Student: What surface of the target does this binder cover?

Tutor: The target is an acyl-CoA thioester hydrolase from an unclassified Gillisia. The 63-residue minibinder pairs its first strand with the edge of a target strand, while its helices cover a neighbouring helix and loops. Every structure and effect we discuss is a computed prediction, plausible but unverified by experiment.

Student: Here is the target sequence: MKSHQTYVKVRYAETDQMGVVHHGNYAQYLEMARIDWLEELGVSYGSMEKDGIMLPVYVMSFKFLQPAHFEDTLRIETKLMELPRVKIGFEYTIYNQNEQLITTASTVLVFMDSITKRPVRCPQFLLEKLKD

And the starting binder, our first parent sequence: GFTVTARNLGQLIDLLDLLTPDERRRLDASEDVEEIARDLERRYRAKYRSDEPFEVTIRPEPQ

Predicted complex (target, then binder):
Amino acid sequence: MKSHQTYVKVRYAETDQMGVVHHGNYAQYLEMARIDWLEELGVSYGSMEKDGIMLPVYVMSFKFLQPAHFEDTLRIETKLMELPRVKIGFEYTIYNQNEQLITTASTVLVFMDSITKRPVRCPQFLLEKLKD
Amino acid sequence: GFTVTARNLGQLIDLLDLLTPDERRRLDASEDVEEIARDLERRYRAKYRSDEPFEVTIRPEPQ
């Protein structure tokens, strides 16, 4: 499946006094990356929300291999796991500016109706963009 | 390094926020991971007074 790259510059607020990124901040980096991934397909979270579709995280997994530091530039490769049905899954690989492997991760999200809060199938317009 | 799997994002964030700088260093070095994980769960439950299912798993990096 096609991958996309997102670049994130680590900010001071994301690090401890030794300049090491707090592990919880990686969740935000992954969110940035999957939003970028969708926007490359011409799909925005905002437009899905206007259509009454939410995309909450169902499960998240990290393998922290080595730390990132203040002012690092992280390159995040984001790939779709498989063609979505009710769930959409992403795999992430994170490198620093020296191309050292920092972290691998995955997220699975659920398409949900924002009013009923019930799972729904992936929107047809997104499926059409994924079939190539 | 170490691995984390979570089915509750808020719980994950709150849990990782409890880590001390020394604990973060040890986790990154694959030192005392299971001990830190158990202690972290106890501190989480004490702080939040929670009986809720604990849906975060922290484990050593497989060798």

True or false: F2L, in the binder's first strand, would boost affinity for the target.

Tutor: False; predicted affinity drops sharply. Binder F2 rests against target H23 and F64 and shares a backbone hydrogen bond with F64. With leucine, no reliable binding pose emerges, suggesting that those target rings favor an aromatic partner.

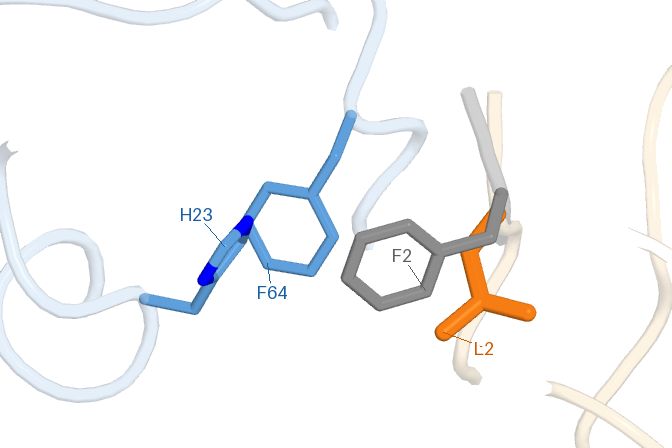
F2L beside target H23 and F64, with the old side chain gray, the new one orange and target residues blue. Throughout, dashed lines are the polar contacts of just the one model drawn; only those that persist from model to model count as bonds in the text.

Student: What's your verdict on L16R/E61R: a help, a hindrance, or neither?

Tutor: A major hindrance, by prediction. L16, in the binder's first helix, lies against target H23 and G24, while E61, in its second strand, meets target K63. The design has no convincing placement. Arginine might crowd the first site or repel the lysine at the second.

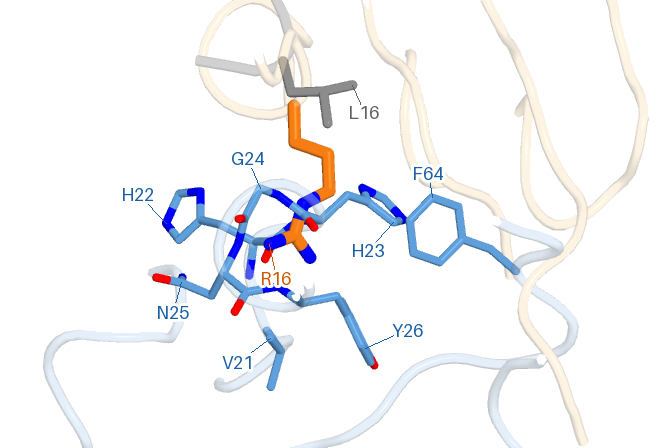
L16R laid onto the parent's pose, near target H23, G24 and F64.

Student: I'm thinking about L16I/E61P. Worth it?

Tutor: Probably not; binding is predicted to fall. Binder I16 keeps target H23 but loses G24, and binder P61 only grazes target K63. Isoleucine branches close to the backbone and proline tends to disrupt strands, so either could be responsible.

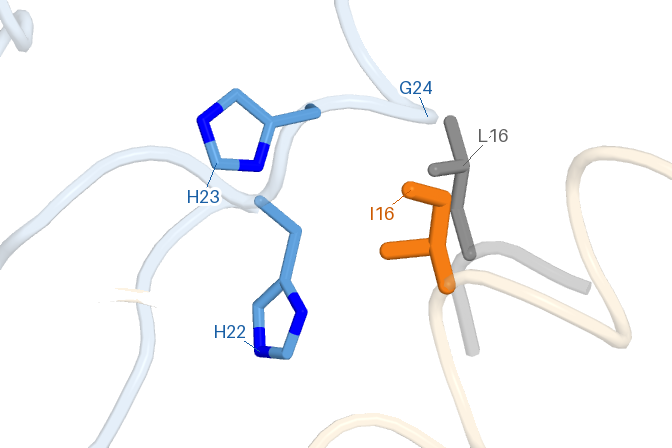
L16I with target H22, H23 and G24.

Student: Is V4K/T5W neutral as far as binding goes?

Tutor: No, it's predicted to be very detrimental. In the binder's pairing strand, V4 makes a backbone hydrogen bond with target F62 and touches F64, while T5 hydrogen-bonds to target S61. No dependable complex emerges, perhaps because this edge cannot accommodate a charge, a bulky ring, or both.

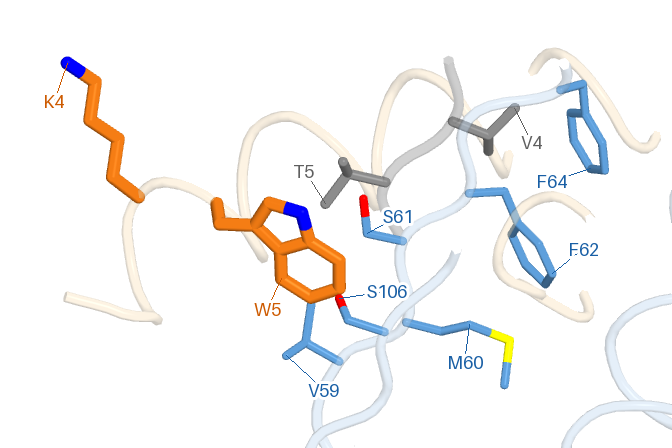
V4K/T5W laid onto the parent's pose, near target S61, F62 and F64.

Student: What happens when the binder carries L12S in its first helix?

Tutor: Binding probably stays level, and the parent sequence is retained. Leucine contacts target F62, whereas the small serine only brushes target A27 and M60. Elsewhere, binder N8 and Q11 gain target Y58 and P56, respectively, as binder R7 loses its hydrogen bond to Y58 and binder L9 leaves M60. These shifts may cancel out.

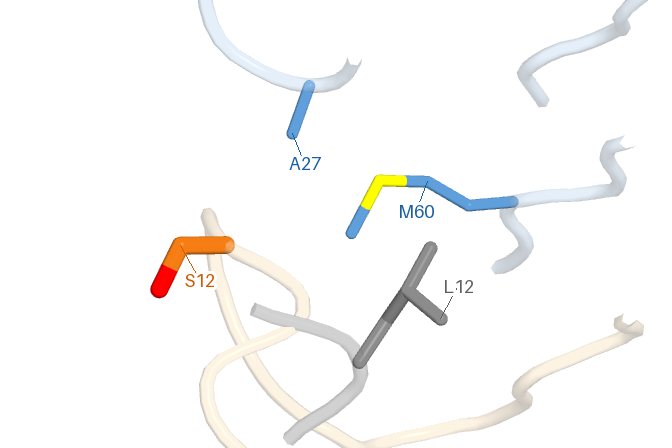
L12S near target A27 and M60, with the old binder laid onto the new pose.

Student: Is binding worse or better with V4I/R7Q/L16M/R24E?

Tutor: Much worse, in the prediction. R24, in the binder's second helix, normally forms a salt bridge with target D16, which glutamate could repel. The binder adopts another pose: its E24 pairs with target R121, its M16 meets target P119, its I4 skims target R118, and its Q7 has no stable partner. No single mutation can take the blame.

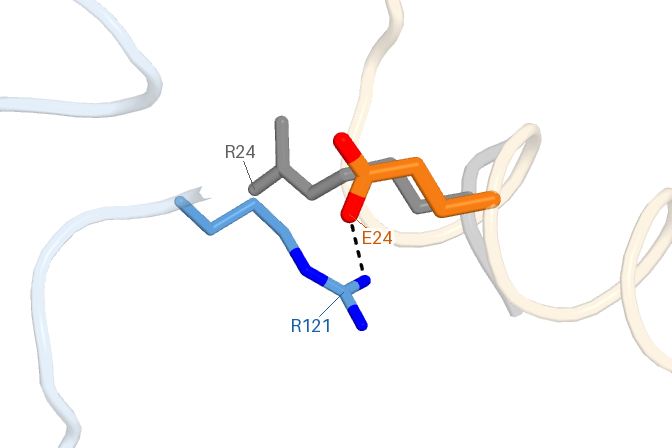
R24E near target R121, with the old binder laid onto the new pose.

Student: True or false: P21E/R24T would boost affinity.

Tutor: False; modelled affinity goes down. Binder P21 and R24 both start near target D16. Adding a negative charge and removing the salt bridge may make that acidic spot less welcoming. The pose changes again, with binder T24 hydrogen-bonding to target R121 and binder E21 just reaching target R121, L127 and K131.

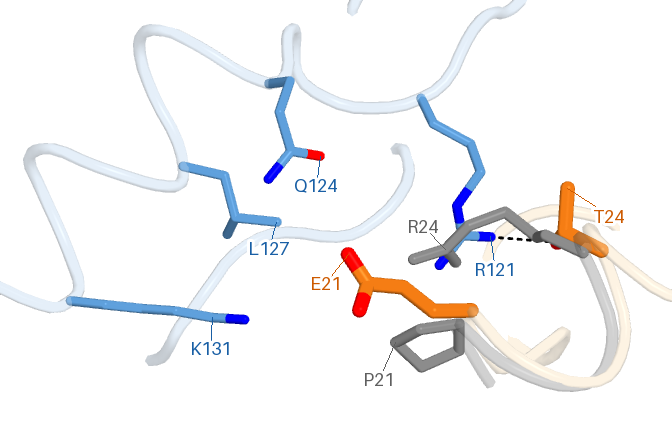
P21E/R24T near target R121, L127 and K131, with the old binder laid onto the new pose.

Student: Your verdict on R7H/L9Q: help, hindrance, or neither?

Tutor: A predicted help, and this design becomes the parent sequence. In the binder's loop, H7 rests against target Y58 and V59, giving up arginine's hydrogen bond to Y58. In its first helix, Q9 keeps leucine's contact with target M60 and adds V57, perhaps through glutamine's longer reach. Binder I13 and P21 also settle against target A27 and D16, respectively.

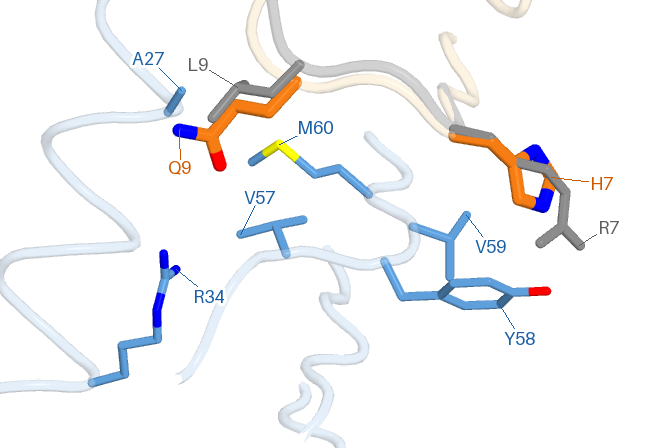
R7H/L9Q with target V57, Y58, V59 and M60.

Student: How about D28Y, in the binder's second helix? Worth it?

Tutor: Probably, yes. A gain in binding is predicted, and it joins the parent sequence. Aspartate hydrogen-bonds to target H23 and touches P67. Tyrosine does both while also lying against target H23, F64, L65 and Q66. Its ring seems to fill space that aspartate leaves open, outweighing lost contacts of binder L12 and L16 with target M60 and G24.

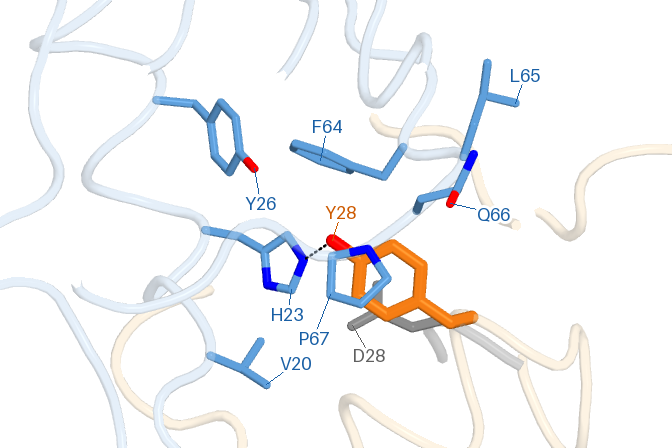
D28Y with target H23, F64, L65, Q66 and P67.

Student: Is H7I/E61D a neutral change?

Tutor: No, it's expected to be strongly detrimental. Binder H7 lies on target Y58 and V59, and binder E61 now forms a salt bridge with target K63. The mutant cannot be placed with confidence. Isoleucine may fit the loop poorly, or the shorter aspartate may fall short of the lysine.

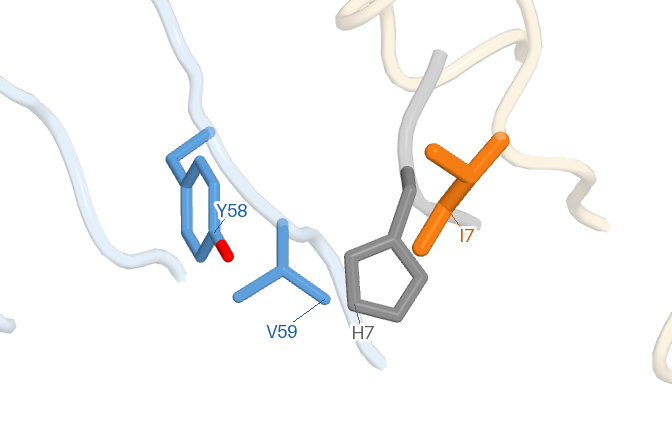
H7I laid onto the parent's pose, beside target Y58 and V59.

Student: What happens to binding with H7R alone?

Tutor: It probably stays level, so the parent sequence keeps H7. Arginine trades packing against target Y58 for a hydrogen bond to it, and still touches V59. Since either residue serves here, the earlier gain from R7H/L9Q may owe more to L9Q.

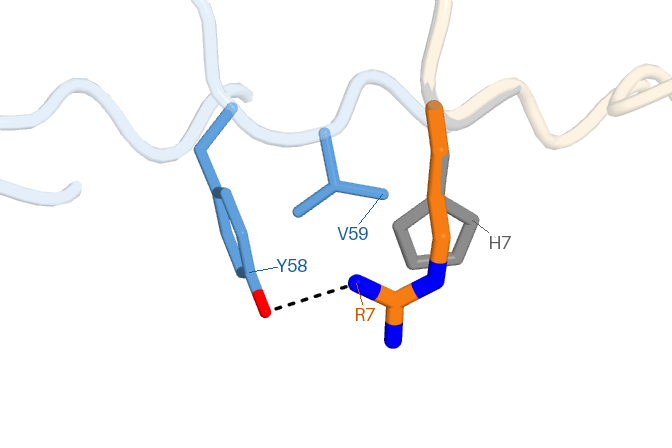
H7R with target Y58 and V59.

Student: On the present parent sequence, is binding worse or better with F2L?

Tutor: Far worse again, by prediction. Binder L2 keeps the backbone hydrogen bond to target F64 but loses the ring's packing against H23 and F64. Binder T3 and V4 also lose packing, and new contacts from its T5 and L16 don't compensate. Backbone pairing alone appears insufficient at this position.

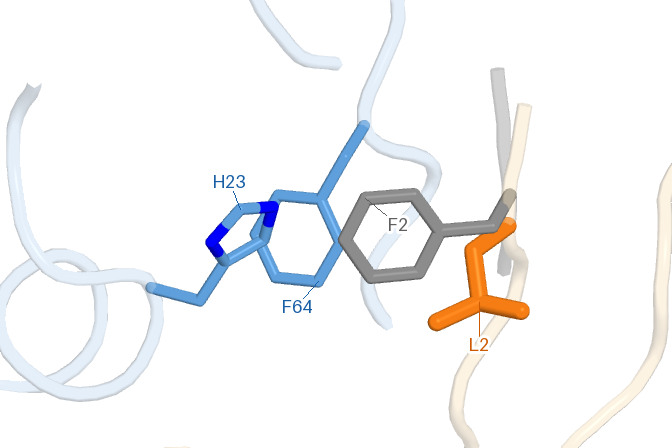
F2L with target H23 and F64.

Student: True or false: A6I/E61D would raise affinity.

Tutor: False; computed affinity falls steeply. Binder I6 retains alanine's backbone hydrogen bond to target M60, while binder D61 touches target K63 without the salt bridge. Binder F2, T3 and H7 each lose packing, though contacts form elsewhere. Both designs containing E61D fare badly, which casts suspicion on it, but neither isolates it.

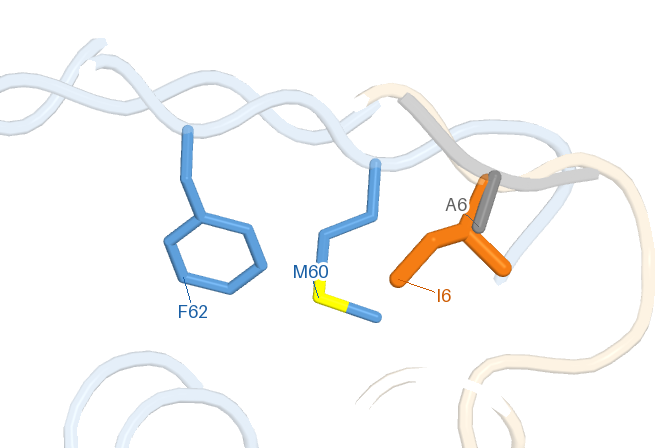
A6I with target M60 and F62.

Student: Could you give me your verdict on T3S/L12F/I13V/R24Y?

Tutor: A help, according to the prediction, and it becomes the parent sequence. Binder F12 spans target G24, A27, M60 and F62, where leucine reaches only F62. Binder Y24 replaces the salt bridge to target D16 with a hydrogen bond and lies against V20 and H23. Binder S3 still meets target K63, V13 loosens its hold on target A27, and binder D17 gains a hydrogen bond to the backbone of target G24. The broad rings plausibly drive the gain, but the mutations come as a set.

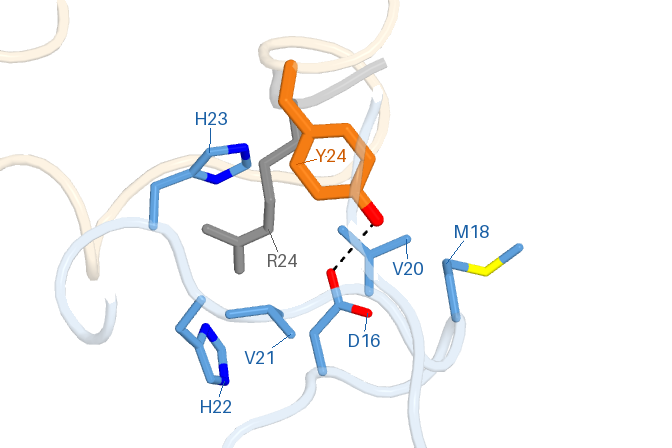
R24Y with target D16, V20, H22 and H23.

Student: I'm considering F2Y/Q9D/F12P/Y28F. Worth it?

Tutor: Probably not; binding is predicted to fall a long way, with no trustworthy pose. Binder Q9 and F12 normally cover target A27 and M60, while binder F2 and Y28 share target F64. Proline could break the first helix, and aspartate puts charge beside nonpolar residues, although the ring changes may matter too.

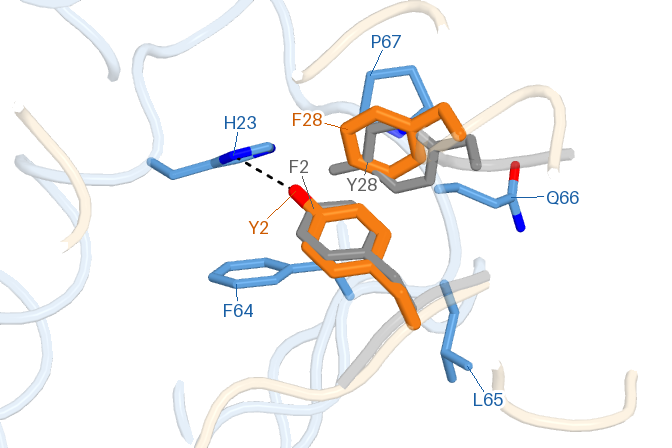
F2Y/Y28F with target H23, F64 and P67.

Student: Is S3T/F12L/D17N/Y24R neutral for binding?

Tutor: No, it's modelled as detrimental. Binder T3 still touches target K63, and binder N17 keeps the hydrogen bond to target G24. However, binder L12 loses target G24 and A27, and binder R24 regains the salt bridge to target D16 but loses V20. That supports a role for the rings without separating them.

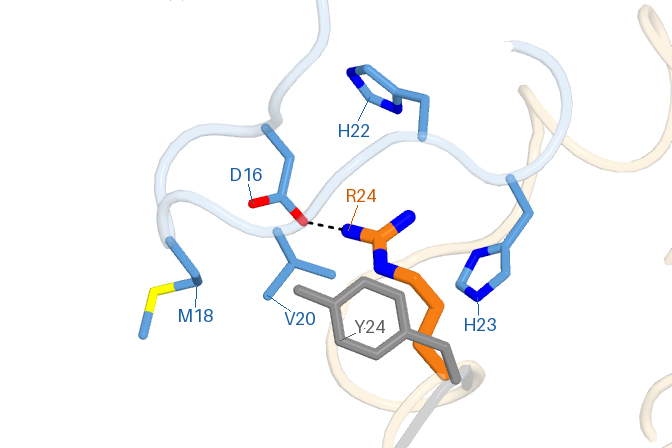
Y24R with target D16, V20 and H23.

Student: What happens when the binder carries L19H, in the loop between its helices?

Tutor: Binding probably deteriorates severely. Binder L19 leans on target H23, and with histidine no credible complex emerges. A nonpolar side chain seems to suit that spot better than a polar ring.

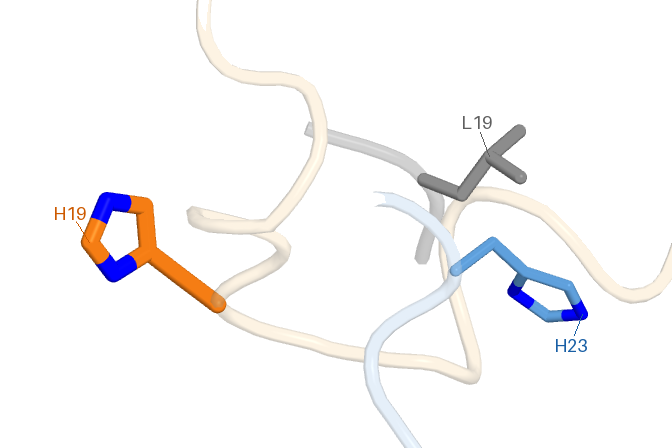
L19H laid onto the parent's pose, beside target H23.

Student: Is binding worse or better with H7R/F12L/Y24R/Y28D?

Tutor: Much worse, as modelled. All four restore starting residues. Binder R7 touches target Y58 instead of V59, binder L12 and R24 cover less than the rings do, and binder D28 keeps only the hydrogen bond to target H23. The bonds from binder D17 and E61 disappear too. Given the earlier neutral result for H7R, lost aromatic packing is the likelier cause.

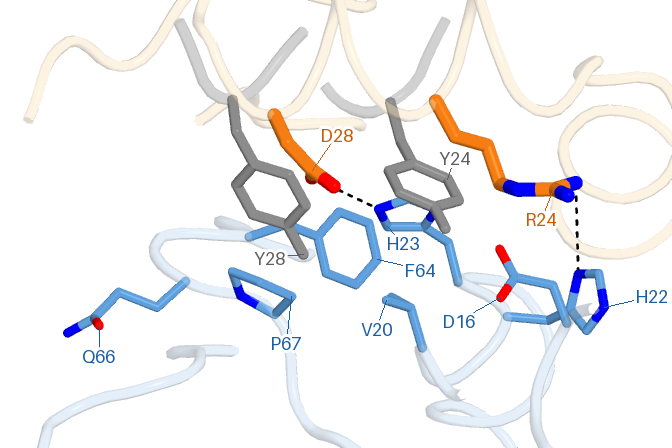
Y24R/Y28D with target D16, V20, H23, F64 and P67.

Student: True or false: F2Y/Y28F would boost affinity.

Tutor: False; predicted affinity drops greatly. In effect, a hydroxyl moves between rings. Binder F28 keeps its packing but loses the hydrogen bond to target H23, which binder Y2 now makes. Binder Y24 leaves target D16, and binder D17 loses its bond to target G24. The hydroxyl's location may influence how the helices sit, though either mutation could be responsible.

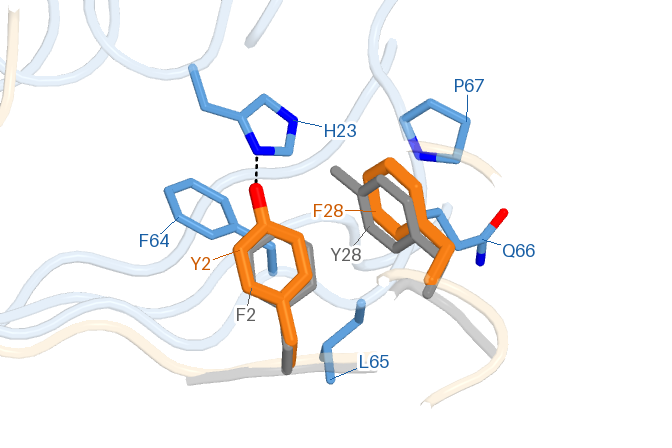
F2Y/Y28F with target H23, F64, L65, Q66 and P67.

Student: Which design comes out best overall?

Tutor: The one carrying T3S/R7H/L9Q/L12F/I13V/R24Y/D28Y. It is predicted to bind far better than the start, with a confidently modelled interface. Its sequence is: GFSVTAHNQGQFVDLLDLLTPDEYRRLYASEDVEEIARDLERRYRAKYRSDEPFEVTIRPEPQ

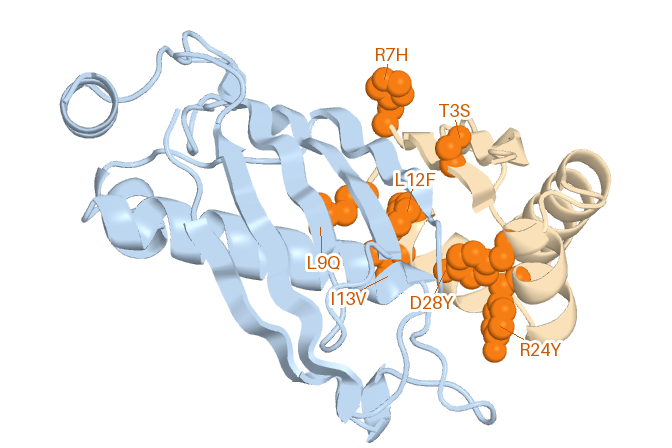
The final complex, with the target pale blue, the binder pale orange and side chains that differ from the start as orange spheres.

Student: So what does this target want from a binder?

Tutor: The predictions favor a strand whose positions 2, 4 and 6 pair with the backbone of target F64, F62 and M60, with phenylalanine at 2 and compact residues at 4 to 6. They also favor tyrosine at binder position 28, hydrogen-bonding to target H23 while covering F64 through P67, and leucine at 19 against that same histidine. Positions 2, 19 and 28 have support from single mutations.

Evidence from combined mutations favors binder F12 over target A27 and M60, binder Y24 beside target D16 and V20, binder Q9 near target V57, binder L16 on target H23, and binder E61 within reach of target K63. Position 7 accepts histidine or arginine.

The predictions argue against leucine at binder position 2 and histidine at 19. Less certainly, they discourage charge at 4 or 16, acidic residues facing target D16, proline within the first helix, a shorter side chain at 61, and moving the hydroxyl from position 28 to position 2.